A minibinder at the surface of a RidA family protein

The target is a RidA family protein from Alcaligenaceae, or possibly one domain of it: MNAPQGRECVNPASLYNSTNFGFSHAVVQDNSRTVHLAGQVAWNGEGQLVGAGDRIAQTRQALQNLKTVLKEAGASPRDVVRLRTYLVGHTPEELGPICALINEFYEGAEPAANTLLGVANLALPDMLVEIEATARLP

The starting design is a minibinder of 65 residues: SSAYYEAMFALAQAGGDPKKAREVLEKAEESGLSPKAIESLKEFFRSIYRRALAKGKSYEVELDF

In silico complex, binder last:
């Protein structure tokens, strides 16, 4: 599988291995145009929550929504340069599956940068996951 | 728990190697992590392993979990 052109992942050997957690320590992008994706929550096309009470199911849906927006903008998960992942109330045992979903999101490309945070609330009380992205247009 | 995070970190450093992952999971079981926690760690490692295979890596020991 070829690395996405114009997107260089930076992973210093002197730091811990981050890519298996679903992120690179940095990404350097070329001068291509940038897509700024709004945070995605686990709503389907009718505005209905998918995976009530289930952070892992909500992560899966939010990542699928990111893929949909990327495709409409002329990009793919392989073009993402940065994620920000916001979780409400997660437990340690949920992090493994969440990281697994993020790893798979990239479709084999090296993962982008990421910040993963616990937050007190998202916009509505049943939203447990929100994921925003920045991508470069290929 | 700290035992879960320690296991996650060790799996991430195992680089997709099922033999190393088995050793980590055995230590995690010995630390008293629940079967549900162990299964979530396995799910995490499977994602690492699949990406390693997609990049053309191969291992002496096949993944058996």
């Amino acid at each position: 599988m070829n690395a996405p052109q114009g997107r260089e992942c930076v992973n210093p050997a002197s730091l811990y291995n981050s890519t298996n957690f679903g992120f690179s320590h940095a990404v350097v992008q070329d001068n291509s145009r940038t897509v700024h994706l709004a945070g995605q929550v686990a709503w389907n096309g009718e505005g209905q929550l998918v995976g009530a009470g289930d952070r892992i199911a909500q992560t899966r849906q939010a990542l699928q929504n990111l893929k949909t927006v990327l495709k409409e903008a002329g990009a793919s998960p392989r073009d993402v340069v940065r994620l920000r992942t916001y979780l409400v109330g997660h437990t340690p045992e949920e992090l493994g599956p969440i990281c697994a979903l993020i790893n798979e999101f990239y479709e084999g490309a090296e993962p982008a940068a990421n910040t993963l945070l616990g937050v007190a609330n998202l916009a509505l009380p049943d939203m447990l996951v929100e994921i925003e992205a920045t991508a470069r247009l290929p | 728990s700290s035992a879960y995070y320690e296991a996650m970190f060790a799996l991430a450093q195992a680089g997709g190697d099922p033999k190393k992952a088995r050793e980590v999971l055995e230590k995690a079981e010995e630390s008293g992590l629940s079967p549900k926690a162990i299964e979530s760690l396995k799910e995490f490692f499977r994602s690492i392993y699949r990406r390693a295979l997609a990049k053309g890596k191969s291992y002496e020991v096949e993944l058996d979990f």

The site has a helical face, running from target Pro92 through Gly96 and Pro97 to Asn103, and two neighbouring loops, one bearing Asn17, Thr19, Asn20 and Phe21, the other Glu110 and Pro111. The binder meets it with its first helix, from Tyr4 to Gln13, and its third, from Ser40 to Lys55. All structures and outcomes here are computed predictions, untested by experiment. Substitutions are always in the binder, and each variant is made from and compared with the parent sequence, the best design up to that point.

The first variant, S58K, ranks about level with the starting design. Position 58 lies in a binder loop, where neither serine nor lysine keeps a steady contact with the target. The salt bridge from binder Lys55 to target Glu110 disappears at no evident cost.

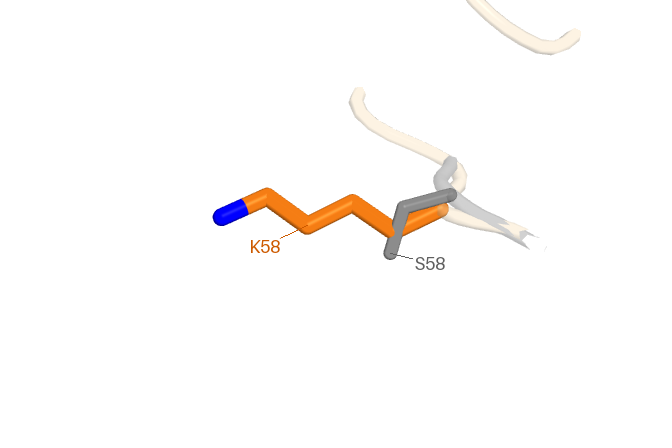
S58K, with the old side chain gray and the new one orange; target residues, blue in the close-ups, are too distant to appear here. Only one of the repeated predictions is pictured each time, with dashes for its possible hydrogen bonds; only those that persist from model to model count as bonds in the text.

With F44R, predicted affinity decreases sharply. Phe44, on the binder's third helix, rests against target Asn20, Phe21, Gly96 and Cys99, where loop and helix meet. With arginine the complex cannot be modelled reliably, probably because this largely nonpolar patch offers nothing to compensate for burying a charge.

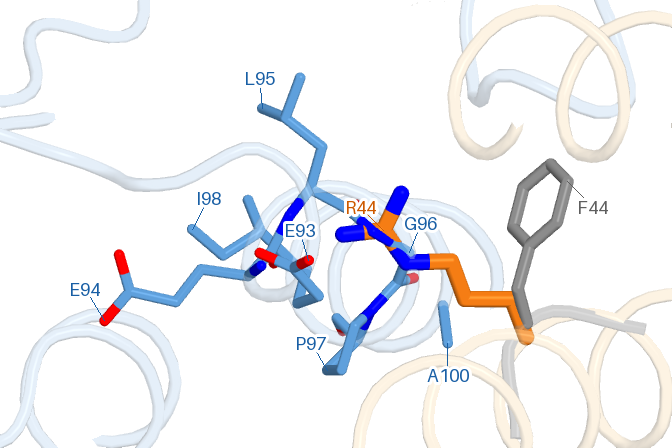
F44R, laid onto the earlier design's pose, with target residues including Leu95, Gly96 and Pro97.

E43I ranks better. Both side chains at this third-helix position lie against target Pro97, but the hydrocarbon ring of a proline is plausibly better matched by isoleucine than by a charged glutamate. Binder Met8 also gains contact with target Cys99. This variant becomes the parent sequence.

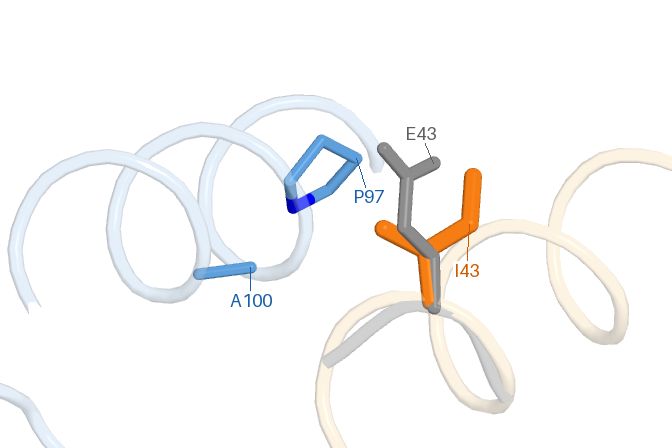
E43I beside target Pro97 and Ala100.

The pair A37Q/S47D leaves predicted affinity essentially unchanged. Both positions are on the third helix: residue 37 only grazes target Glu93 before and after, and Asp47 sits against target Ala100 as serine does. Binder Arg51 gains contact with target Asn103, while binder Tyr4 and Arg51 each lose a hydrogen bond to the target backbone. Neither substitution is kept.

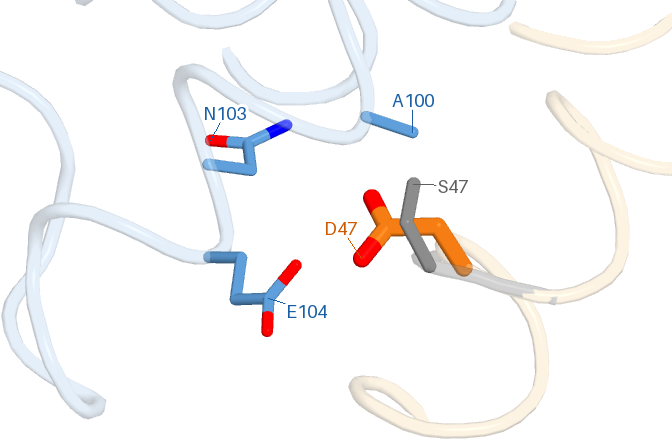
S47D with target Ala100, Asn103 and Glu104.

S40T is likewise on a par with the parent sequence. Threonine preserves the hydrogen bond from this third-helix position to the backbone of target Glu93, as well as the contact with Pro97, and fits more closely against Glu93. Either small hydroxyl side chain appears to serve, and serine stays.

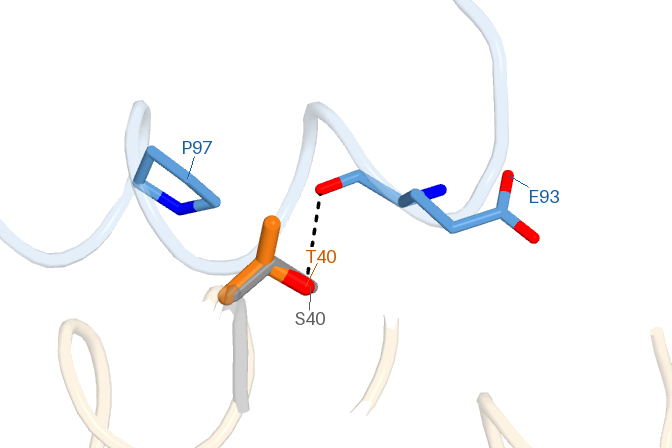
S40T next to target Glu93 and Pro97.

Y4I/F45A is superior by the score. On the first helix, Ile4 covers target Pro92 and Glu93 as tyrosine does, but without its backbone hydrogen bonding. Position 45, on the third helix, has no lasting target contact with either side chain. Binder Arg51 also shifts, gaining contact with target Asn103 and losing a hydrogen bond to the Thr19 backbone. A compact aliphatic group may suit the surface by Pro92, though the gain cannot be assigned to either substitution alone. Both enter the parent sequence.

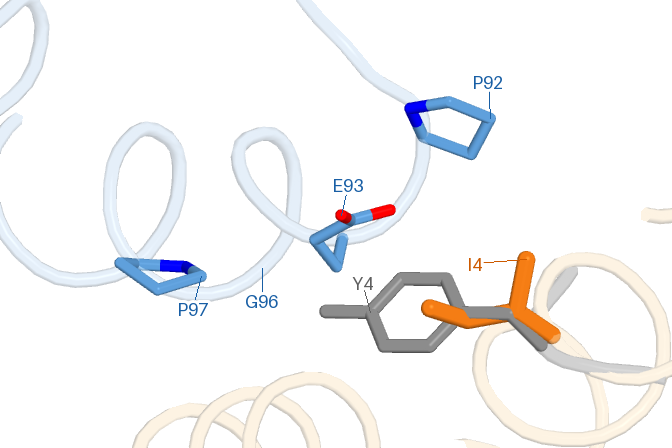
Y4I against target Pro92, Glu93, Gly96 and Pro97.

D64S makes no appreciable difference to the ranking. The position lies in the loop at the binder's C-terminal end, and neither aspartate nor serine engages the target, so the result is unsurprising. The parent sequence is retained.

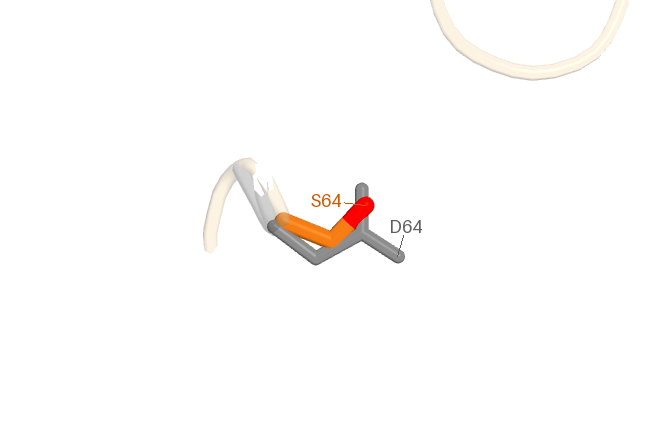
D64S, with no target residue near enough to be drawn.

For R50Q, predicted affinity stays about the same. Arg50, on the third helix, forms a salt bridge with target Glu104, and glutamine puts no steady contact in its place. Ion pairs at the edge of an interface often contribute little because water competes for both partners, which may be the case here.

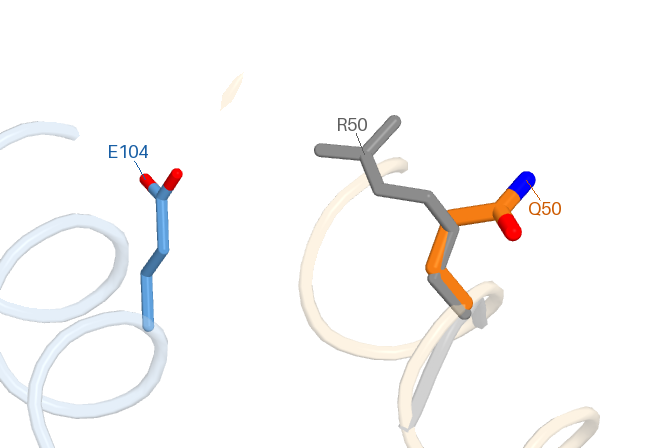
R50Q and target Glu104.

R51H is predicted to bind worse. In the parent sequence, Arg51 extends from the third helix to lie along target Thr19 and Asn103, hydrogen-bond to Asn20 and form a salt bridge with Glu110. Histidine keeps only the Asn103 contact. Shorter and mostly uncharged, it seems unable to link the two target loops, and arginine stays.

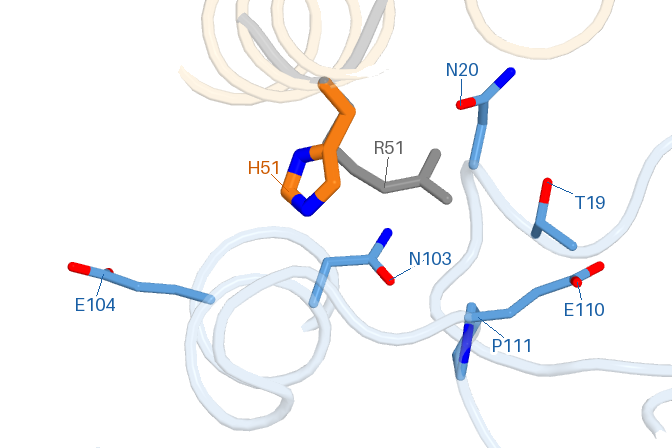
R51H among target Thr19, Asn20, Asn103 and Glu110.

The variant S1Q/A12Y ranks much worse. Ser1, at the binder's N-terminus, makes no regular target contact, whereas Ala12, on the first helix, touches target Phe21 and hydrogen-bonds through its backbone to Asn20. The variant has no dependable binding mode. Crowding of this loop by the large tyrosine is the likelier cause, although the two substitutions are not separated.

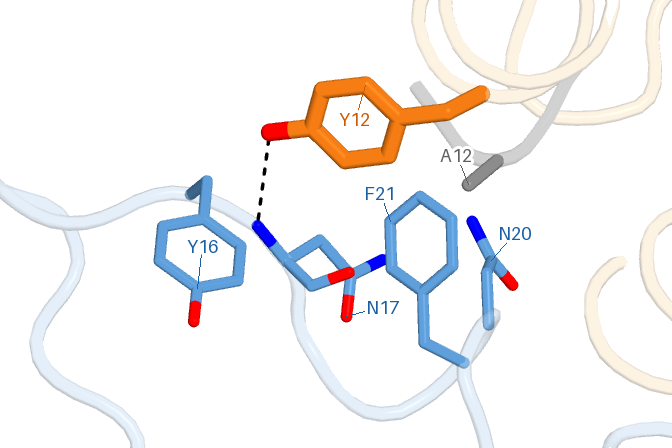
A12Y beside target Tyr16, Asn17, Asn20 and Phe21.

Predicted affinity is far lower for I48E/R51Y. The variant places a negative charge where third-helix Ile48 leans on target Asn20, and at the same time removes the arginine that reaches both Asn20 and Glu110. Its position on the target is too uncertain for new contacts to be read, and either change could be responsible.

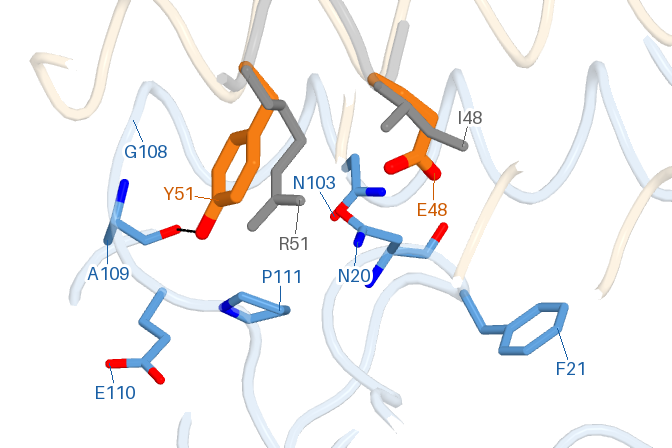
I48E and R51Y with target residues including Asn20, Phe21, Asn103 and Glu110.

F44Y is inferior by the score. Tyrosine gains a hydrogen bond to the backbone of target Asn20 and stays against Asn20 and Gly96, but gives up the contacts of phenylalanine with Phe21 and Cys99. Binder Met8 loses touch with target Phe21 as well. Accommodating the hydroxyl appears to disturb the nonpolar cluster by more than the new bond repays.

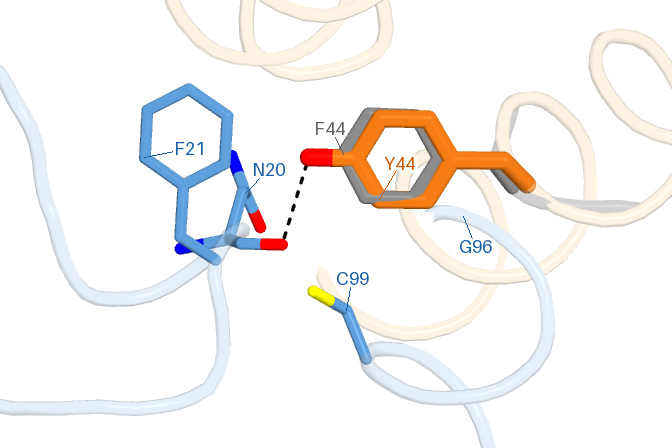
F44Y with target Asn20, Phe21, Gly96 and Cys99.

R50Y ranks no differently from the parent sequence. Like glutamine, tyrosine forfeits the salt bridge to target Glu104 and finds no other stable partner. Two unlike replacements with the same result suggest that this ion pair is dispensable, though neither offers a reason to replace Arg50.

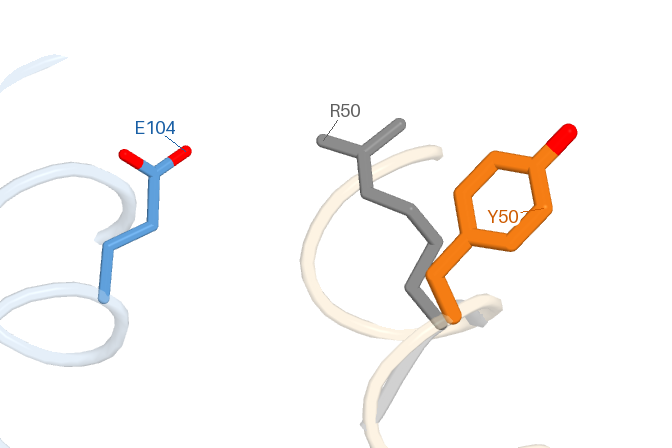
R50Y near target Glu104.

With R51Y alone, predicted affinity decreases. Tyrosine merely brushes target Thr19, Asn20, Asn103 and the loop from Gly108 to Pro111. The hydrogen bond and salt bridge of arginine are gone, as is the salt bridge from binder Lys55 to target Glu110. As with histidine, a ring seems a poor substitute for a long, cationic hydrogen-bond donor. The decline is smaller than for I48E/R51Y, which implies that Glu48 adds harm of its own in that pair.

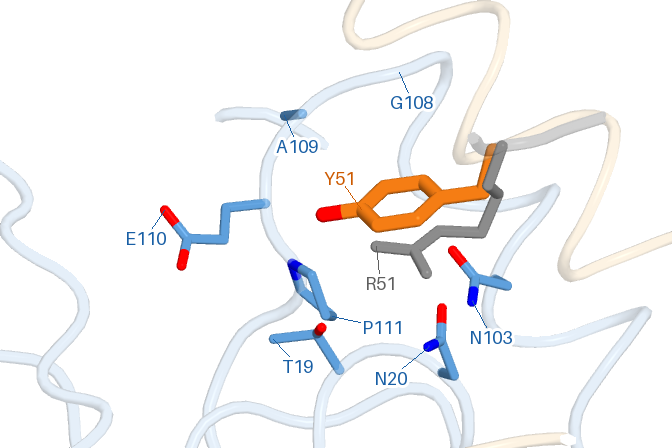
R51Y facing target Thr19, Asn20, Asn103 and the stretch from Gly108 to Pro111.

F44L is predicted to bind about as well as the parent sequence. Leucine keeps only the contact with target Gly96, while binder Lys36 comes to rest against target Glu93. The reduced contact would not lead one to expect a tie. Taken with arginine and tyrosine, the result suggests that nonpolar character matters more here than an aromatic ring. Phenylalanine is retained.

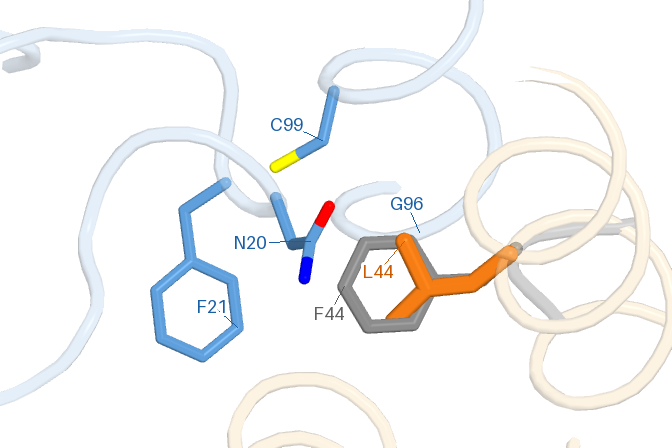
F44L with target Asn20, Phe21, Gly96 and Cys99.

I4A/Q13M, a pair on the first helix, ranks worse. Ala4 still touches target Glu93 but no longer reaches Pro92. Met13 abandons the contact and backbone hydrogen bond that glutamine makes with target Asn17 and turns to target Tyr16, which binder Phe9 ceases to touch. The cost could arise at either end of the helix, and both substitutions are discarded.

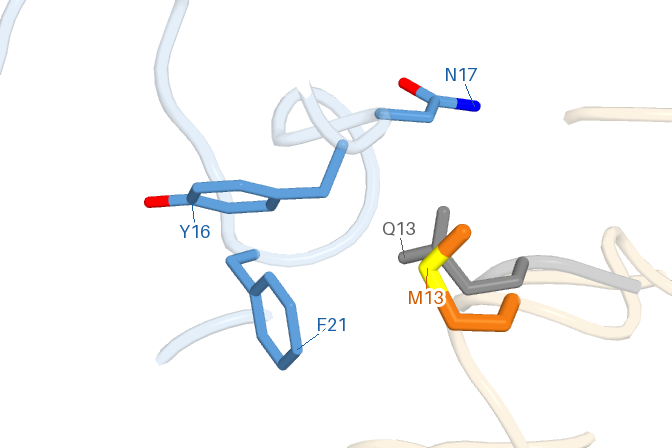
Q13M beside target Tyr16, Asn17 and Phe21.

Predicted affinity increases with A12D. Aspartate keeps the contact of alanine with target Phe21 and hydrogen-bonds to both Asn17 and Asn20, where alanine bonds only to Asn20, through its backbone. A short carboxylate side chain is a good acceptor for amide groups and probably fits this loop without crowding it. The gain comes even though binder Gln13 lets go of target Asn17 and binder Phe9 of target Tyr16. Asp12 joins the parent sequence.

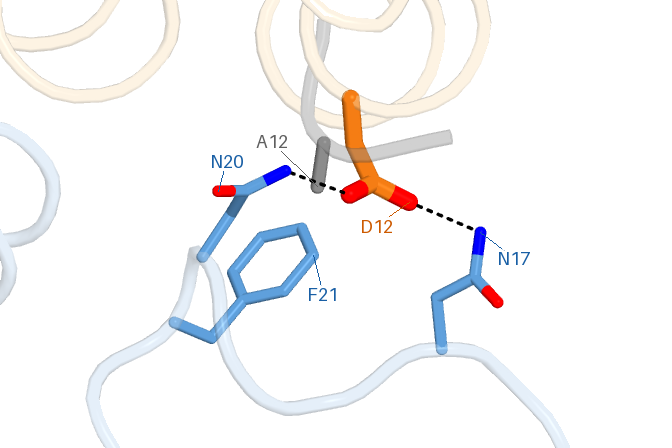
A12D with target Asn17, Asn20 and Phe21.

I4Y/D12A, which restores two starting residues, is far inferior by the score. Tyr4 again hydrogen-bonds to the backbone of target Glu93, and binder Phe9 and Gln13 recover their contacts with target Tyr16 and Asn17, but the paired hydrogen bonds of Asp12 are lost. Additional contacts evidently need not make a better design. The fall is larger than the gain from A12D alone, indirect evidence that isoleucine is also preferable to tyrosine at position 4.

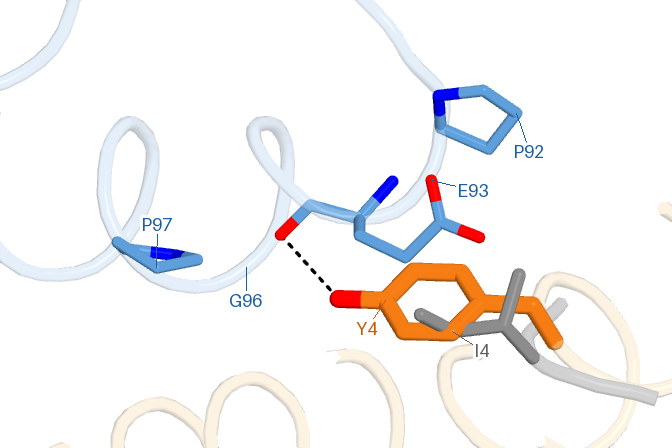
I4Y against target Pro92, Glu93, Gly96 and Pro97.

F9Y leaves the ranking much as it is. Phe9, on the first helix, lies against target Phe21, whereas tyrosine makes only glancing contact. This aromatic pairing seems able to loosen at little cost, and the parent sequence keeps phenylalanine.

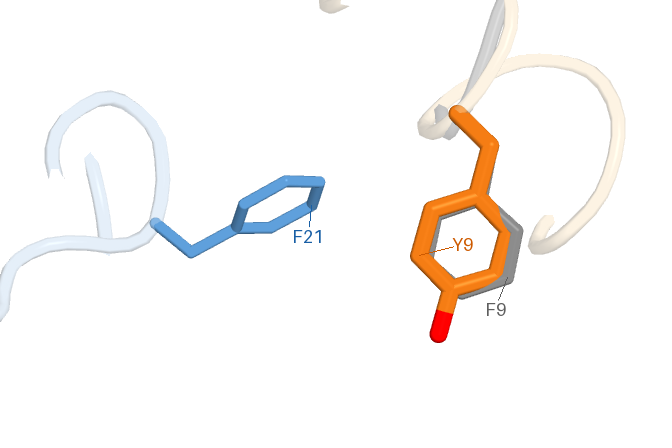
F9Y next to target Phe21.

The best design overall carries Y4I/A12D/E43I/F45A, ranks far better than the starting design and has a confidently predicted interface. Its sequence is: SSAIYEAMFALDQAGGDPKKAREVLEKAEESGLSPKAIESLKIFARSIYRRALAKGKSYEVELDF

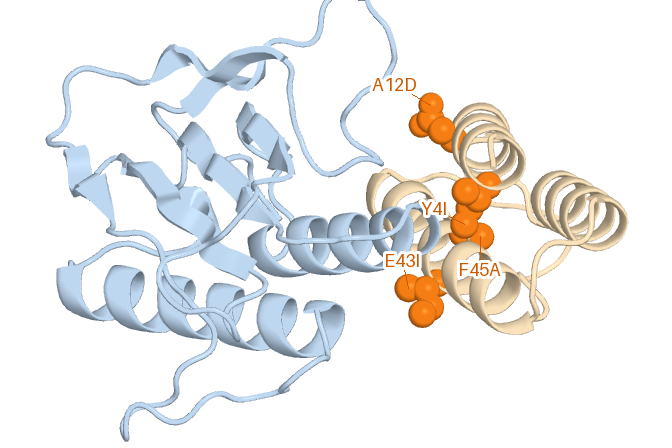
The whole final complex, with the target pale blue, the binder pale orange and the side chains that differ from the start shown as orange spheres.

The predictions favor a binder with a nonpolar centre and a few well-placed polar groups beside it. Binder position 44, facing target Phe21, Gly96 and Cys99, needs a hydrophobic side chain such as phenylalanine or leucine, with binder Met8 and Phe9 also covering Phe21. The two target prolines are well served by isoleucine, at binder position 43 for Pro97 and, on less direct evidence, at position 4 for Pro92. Serine or threonine at binder position 40 supplies a hydrogen bond to the target's Glu93 backbone. The target loops call for aspartate at binder position 12, to meet Asn17 and Asn20, and arginine at position 51, to span Thr19, Asn20 and Glu110.

The same predictions weigh against arginine or tyrosine at binder position 44 and against histidine or tyrosine at 51. A bulky residue at 12 and an acidic one at 48 also look unfavorable, though each is seen only in a pair. Binder positions 50, 58 and 64 tolerate the substitutions tried and show no sign of gain.